Researcher: The target is a CHAD domain-containing protein from Desulfovibrionaceae: MLAWLRKKWRHLADKRHLAREIHPETFRTMAAELAELAEVASKVRPEEQAFLLKARRIRREMQELGRMAARPEFRMLPSQKRLELRESLLSSREQLLKTLYDAPVVTTTRQ

The starting antibody Fv, numbered sequentially along each chain, is: VH: QVQLVQSGAEVKKPGASVKVSCKAFGYTSIFSSIHWVRQAPGQGLEWVGWIKPNTGRTNYAQKFQGRVTMTRDTSISTAYMELSRLRSDDTAVYYCARDNFRNVALDIWGQGTMVTVSS VL: DIQMTQSPSSVSASVGDRVTIACRASESIILFLNWYQQRPGKAPQLLIYAASNLQSGVPSRFSGSGSGTDFTLTINSLQPEDFATYYCQQSYTSPMTFGGGTKLEIK

Predicted structure:
Amino acid sequence: MLAWLRKKWRHLADKRHLAREIHPETFRTMAAELAELAEVASKVRPEEQAFLLKARRIRREMQELGRMAARPEFRMLPSQKRLELRESLLSSREQLLKTLYDAPVVTTTRQ
Amino acid sequence: QVQLVQSGAEVKKPGASVKVSCKAFGYTSIFSSIHWVRQAPGQGLEWVGWIKPNTGRTNYAQKFQGRVTMTRDTSISTAYMELSRLRSDDTAVYYCARDNFRNVALDIWGQGTMVTVSS
Amino acid sequence: DIQMTQSPSSVSASVGDRVTIACRASESIILFLNWYQQRPGKAPQLLIYAASNLQSGVPSRFSGSGSGTDFTLTINSLQPEDFATYYCQQSYTSPMTFGGGTKLEIK
Repeated sequence: MLAWLRKKWRHLADKRHLAREIHPETFRTMAAELAELAEVASKVRPEEQAFLLKARRIRREMQELGRMAARPEFRMLPSQKRLELRESLLSSREQLLKTLYDAPVVTTTRQ
Repeated sequence: QVQLVQSGAEVKKPGASVKVSCKAFGYTSIFSSIHWVRQAPGQGLEWVGWIKPNTGRTNYAQKFQGRVTMTRDTSISTAYMELSRLRSDDTAVYYCARDNFRNVALDIWGQGTMVTVSS
Repeated sequence: DIQMTQSPSSVSASVGDRVTIACRASESIILFLNWYQQRPGKAPQLLIYAASNLQSGVPSRFSGSGSGTDFTLTINSLQPEDFATYYCQQSYTSPMTFGGGTKLEIK
């Protein structure tokens, strides 16, 4: 009885976790976070032209993702496609955070 | 405007390898995959696999598993497909194509690279 | 893997005709079906995505319909430049798979 209940509850908890990870609101929240991180990163590294261009494009893509996630059709995307989108967001977030964490004392030299 | 430009035609002998490049001009989205699709002379389109340039993750059609390797160099916006242990039935035009999350389709195609495998 | 079956494999028609090409998936792909046109010697070009959406720059004589497993490409008022091979493709799950193609010949 207890072992059966624990197994059933673990299964239900796993389903809720997955549903939250790919829920449209989770994507809207992550998009807003990434747009803000890109904005902050561009202020920390104002002299790096290639980075500024990348940050601007990321912000634009996050606005588009936010609009797409708000549409009812977004829930029709296969779970695997939504998980792939999430993986791309997490990778970009890690890259932006690493940029902020590793920001050097700035010289104006460009390479 | 996004454009995909592929490396030039290749002639190879059976048993050799070929590596085809696909350079993206314009911004490649963090959500995009670069797909490889081949077409033997007079035949239909055959999906080989994809690579996600943002993560380096790949997915190969089972037919090519173990013979194909897809890589990328993000510093030059270039994806690569290498096919090893070539056979005469690998003779085809190899296309790269981009998908994006907005239309979930291959909306930009490279010009194609002819790979001829002959003895 | 999801198999895509296209019919007919070829069709011959006159300018001004209406042509219909069918595509069937071996299991439901909801609406994740794309259509491509390939003119001789050229790379394929996207015509229609997500079953019924016209790609930018594609003439309105092209239309797509269907959902689930059965899909249709329709060309109204066929033009000489529509001589090409047409492919359907599912984008629902990996591996991405194409139909066998339909060669459209102008009489």

How does it sit?

Modeller: All structures and outcomes here are computed, with nothing measured. The site is mostly helical. VH Phe31 and Phe101 cover a hydrophobic patch around target Leu65 and Leu85, while VH Lys52, Arg57 and Arg102 form salt bridges with target Glu84, Glu87 and Glu64, respectively. VL rests against target Met76, Leu77 and Pro78.

Researcher: What does VL p.Phe32Ile do in CDR-L1?

Modeller: It ranks lower than the start, which remains our reference, the best design so far. Phenylalanine covers target Met76, Leu77 and Pro78. The variant cannot be placed reliably, so the ring's importance is only an inference.

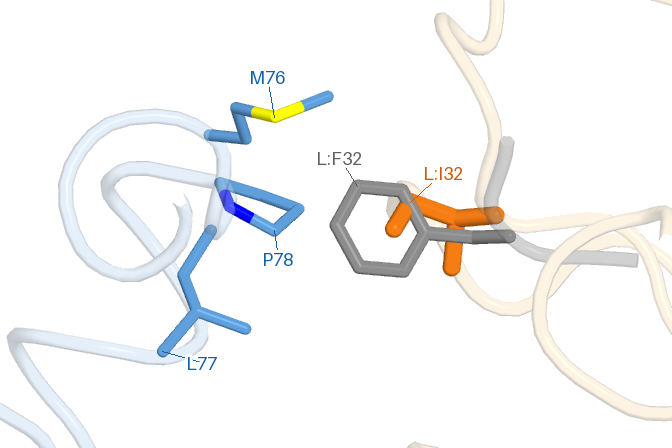
VL p.Phe32Ile, with the old side chain gray, the new one orange, and target Met76, Leu77 and Pro78 blue. Here and below, any dashes link polar atoms that lie close in one sampled model; a bond that most other predictions lack is treated as absent in the text.

Researcher: And VH p.Arg102Asn in CDR-H3?

Modeller: It is predicted to bind worse. Its position is uncertain, but neutral asparagine cannot replace arginine's salt bridge to target Glu64.

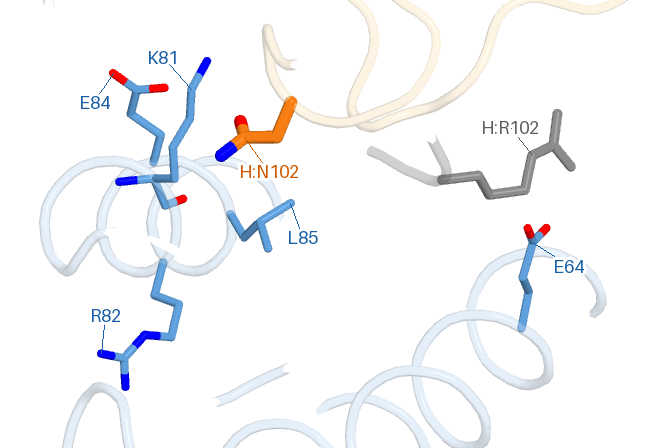
VH p.Arg102Asn overlaid on the reference pose, with target Glu64, Lys81, Arg82, Glu84 and Leu85.

Researcher: What about VH p.Val104Tyr in the same loop?

Modeller: The modelled interface improves, and this becomes the reference. Valine only grazes target Leu77 and Lys81, whereas tyrosine packs against Met68 and Leu77. The larger ring probably fills space that valine leaves empty.

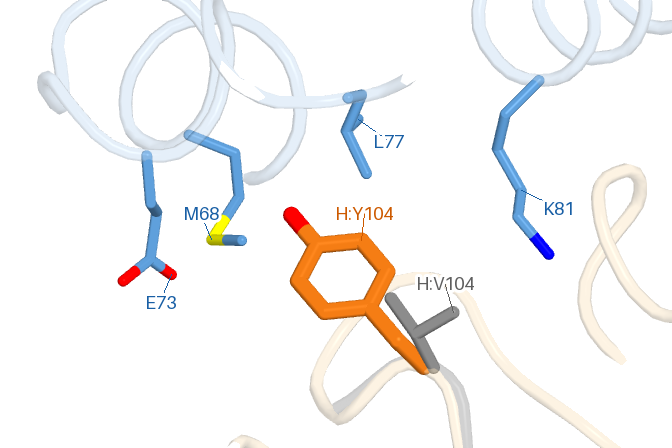
VH p.Val104Tyr with target Met68, Glu73, Leu77 and Lys81.

Researcher: How does VH p.Lys52Phe fare in CDR-H2?

Modeller: It ranks lower. Phenylalanine touches target Glu84 and Ser88 but gives up lysine's salt bridge to Glu84. Contacts gained elsewhere apparently do not make up for the missing charge.

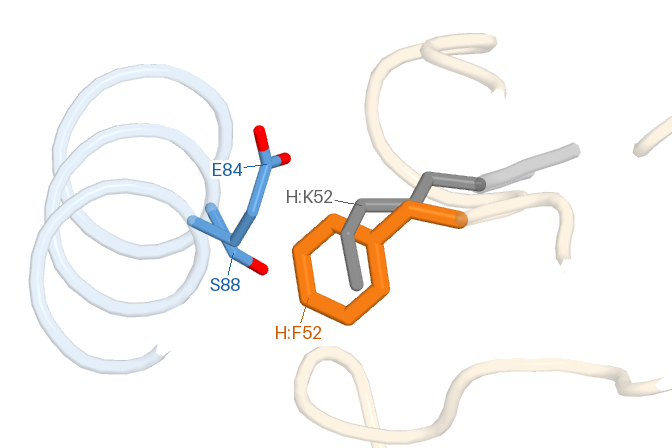
VH p.Lys52Phe with target Glu84 and Ser88.

Researcher: And VH p.Ser29His in CDR-H1?

Modeller: The modelled interface deteriorates. Serine hydrogen-bonds to target Glu61; histidine leans on it and bonds to Glu64 instead. VH Ile30 and Asn54 lose hydrogen bonds to target Ser88, and VH Lys52 loses its salt bridge, suggesting that the added bulk disturbs the fit.

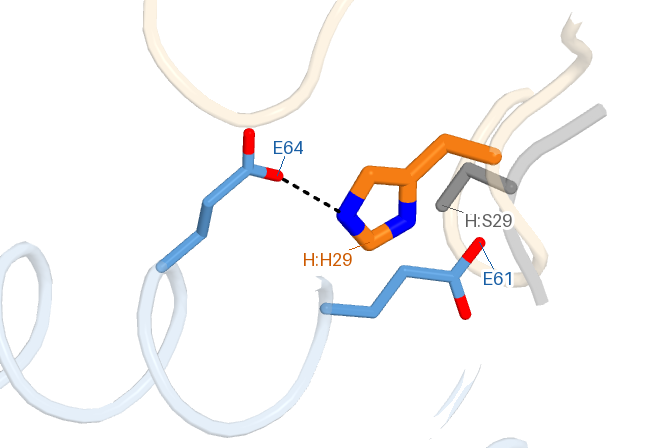
VH p.Ser29His with target Glu61 and Glu64.

Researcher: What happens with VL p.Met96Tyr in CDR-L3?

Modeller: This variant is predicted to bind better and becomes the reference. Methionine scarcely reaches target Lys81, while tyrosine, with its hydroxyl, hydrogen-bonds to it. VH Tyr104 and VL Phe32 also gain packing against that lysine, which may help.

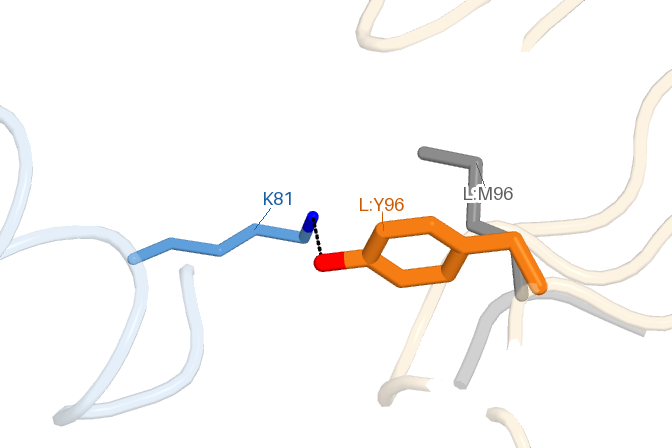
VL p.Met96Tyr with target Lys81.

Researcher: And VH p.Ile30Tyr in CDR-H1?

Modeller: It ranks far lower. Isoleucine's backbone hydrogen-bonds to target Glu61 and Ser88. A bulky ring might disrupt that close approach, but there is no dependable pose to confirm it.

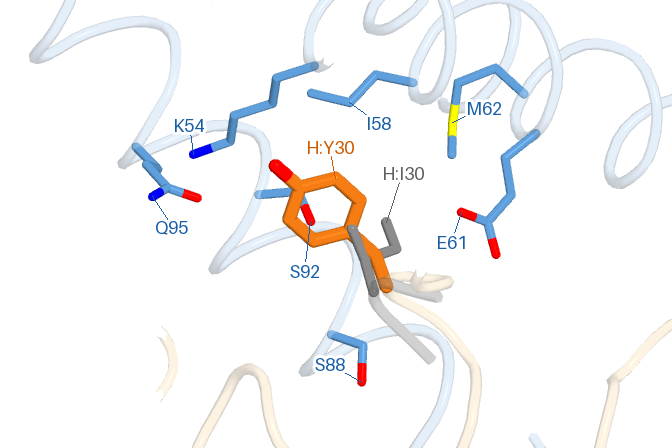
VH p.Ile30Tyr with target residues including Ile58, Glu61, Met62 and Ser88.

Researcher: What about VH p.Arg102Phe?

Modeller: The modelled interface deteriorates sharply. The salt bridge to target Glu64 gives way to packing against Met68 and Phe74, while VH Phe101 loses its own contact with target Met68. Hydrogen bonds to target Ser88 and Gln95 also disappear. Hydrophobic contact seems a poor substitute for charge here.

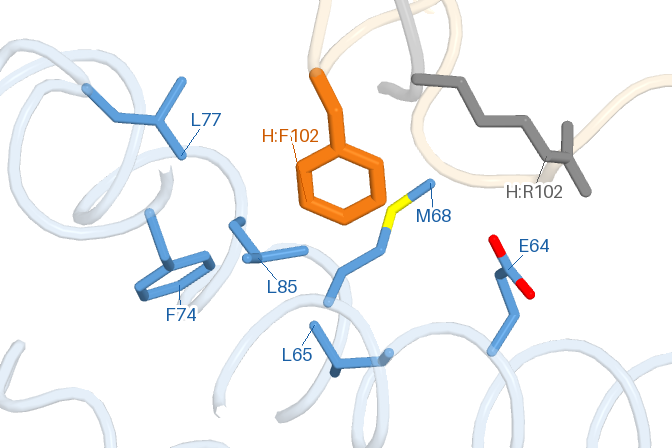
VH p.Arg102Phe with target residues including Glu64, Met68 and Phe74.

Researcher: How does VH p.Asn54Ser do in CDR-H2?

Modeller: It is predicted to bind far worse. In the reference, asparagine hydrogen-bonds with target Ser88, Ser91, Ser92 and Gln95. Serine, shorter and lacking the amide, merely brushes that helix. The polar contacts of VH Ser29 and Lys52 are lost too.

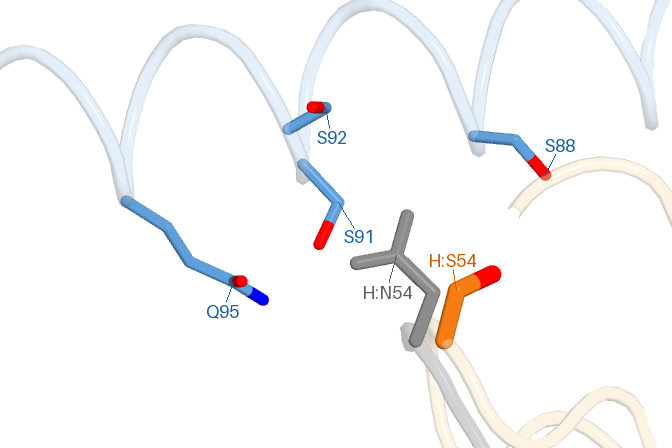
VH p.Asn54Ser with target Ser88, Ser91, Ser92 and Gln95.

Researcher: And VH p.Ser29Lys?

Modeller: That ranks far lower. Lysine trades the hydrogen bond to target Glu61 for a salt bridge to Glu64. As with histidine, VH Ile30 loses its bond to target Ser88 and VH Lys52 its salt bridge, so reaching Glu64 appears to cost more than it returns.

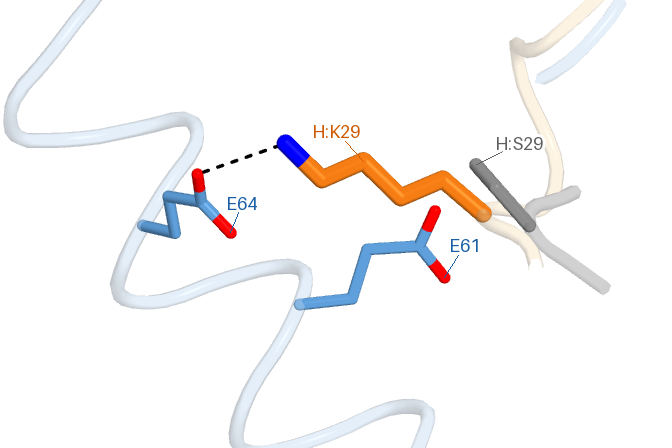
VH p.Ser29Lys with target Glu61 and Glu64.

Researcher: What does VL p.Leu31Tyr do in CDR-L1?

Modeller: It ranks higher, and the mutation joins the reference. Both side chains lie against target Met76, and VH Phe101 gains contact with target Leu65. The local contacts alone do not explain the improvement.

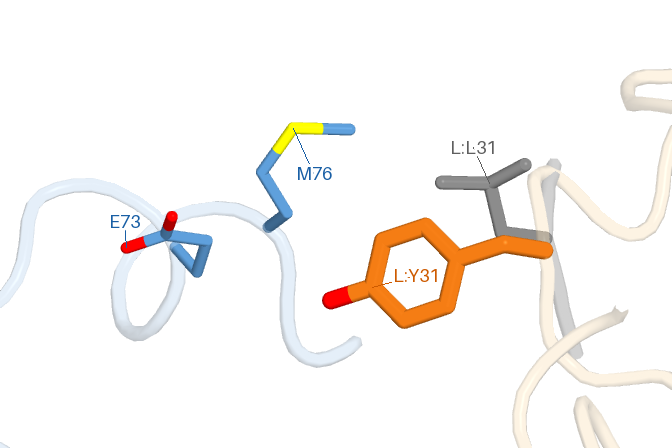
VL p.Leu31Tyr with target Glu73 and Met76.

Researcher: And VH p.Thr55Tyr in CDR-H2?

Modeller: Predicted binding is about the same, so the reference keeps threonine, which rests on target Glu87. Tyrosine adds a hydrogen bond to that glutamate and packing against target Ser88 and Ser91, showing that extra contacts need not raise a design's rank.

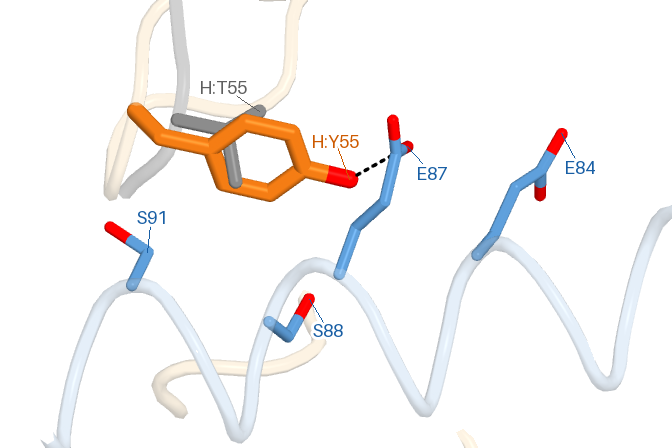
VH p.Thr55Tyr with target Glu84, Glu87, Ser88 and Ser91.

Researcher: What about VH p.Ser29Arg?

Modeller: It is predicted to bind far worse. No trustworthy placement emerges to show what replaces serine's bond to target Glu61. Together with histidine and lysine, it suggests that large side chains fit poorly here, even basic ones near glutamates.

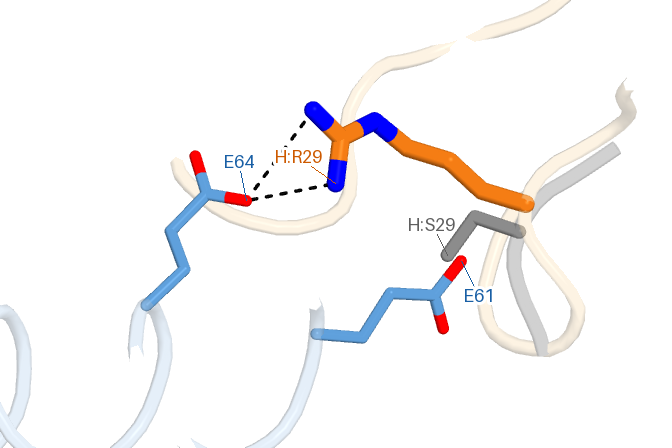
VH p.Ser29Arg with target Glu61 and Glu64.

Researcher: How does VL p.Tyr31Ile fare?

Modeller: The modelled interface deteriorates greatly, so tyrosine stays. Isoleucine still touches target Met76, but VH Lys52, Asn54 and Tyr104 lose contacts with target Glu84, Ser92 and Lys81, respectively: a salt bridge, a hydrogen bond and packing. Side-chain shape here may influence how the whole Fv sits.

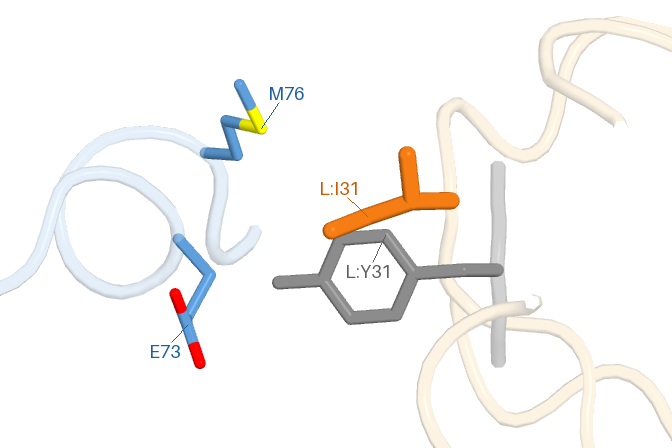
VL p.Tyr31Ile with target Glu73 and Met76.

Researcher: And VH p.Arg102Ser?

Modeller: It ranks lower. Serine only skims target Met68 and loses the salt bridge to Glu64, and VH Lys52 loses its bridge too. Every replacement tried at VH 102 removes the positive charge, a plausible shared cause.

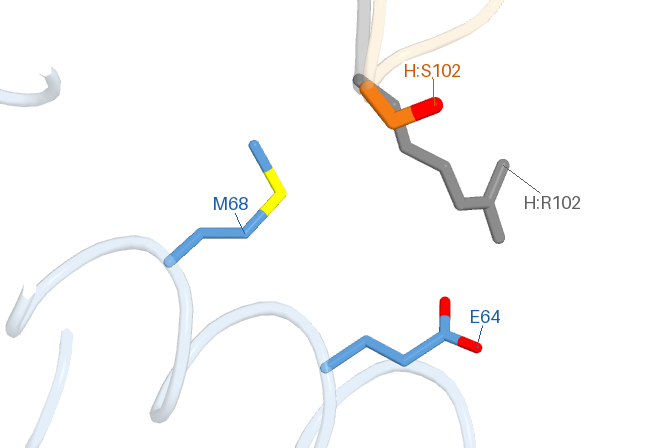
VH p.Arg102Ser with target Glu64 and Met68.

Researcher: Which design is best overall?

Modeller: The one carrying VH p.Val104Tyr, VL p.Met96Tyr and VL p.Leu31Tyr. It ranks far higher than the start, and its interface is predicted with confidence: VH: QVQLVQSGAEVKKPGASVKVSCKAFGYTSIFSSIHWVRQAPGQGLEWVGWIKPNTGRTNYAQKFQGRVTMTRDTSISTAYMELSRLRSDDTAVYYCARDNFRNYALDIWGQGTMVTVSS VL: DIQMTQSPSSVSASVGDRVTIACRASESIIYFLNWYQQRPGKAPQLLIYAASNLQSGVPSRFSGSGSGTDFTLTINSLQPEDFATYYCQQSYTSPYTFGGGTKLEIK

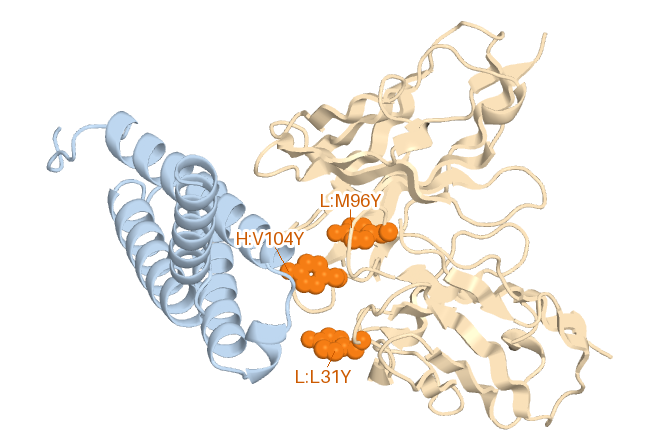
The final complex, with the target pale blue, the binder pale orange and side chains that differ from the start as orange spheres.

Researcher: What does this target want from a binder?

Modeller: The predictions favor aromatic packing bordered by polar contacts. VH Phe31 and Phe101 cover the hydrophobic patch and VH Arg57 pairs with target Glu87, though no variant tests them. Tyrosines are favored at VH 104 and VL 96, around target Lys81, as are rings at VL 31 and 32, over target Met76 to Pro78.

They also favor positive charges at VH 52 and 102, facing target Glu84 and Glu64, asparagine's amide at VH 54, and a small hydrogen-bonding residue at VH 29. They argue against neutralizing those charges, shortening VH Asn54, enlarging VH 29 or 30, or swapping the CDR-L1 rings for isoleucine.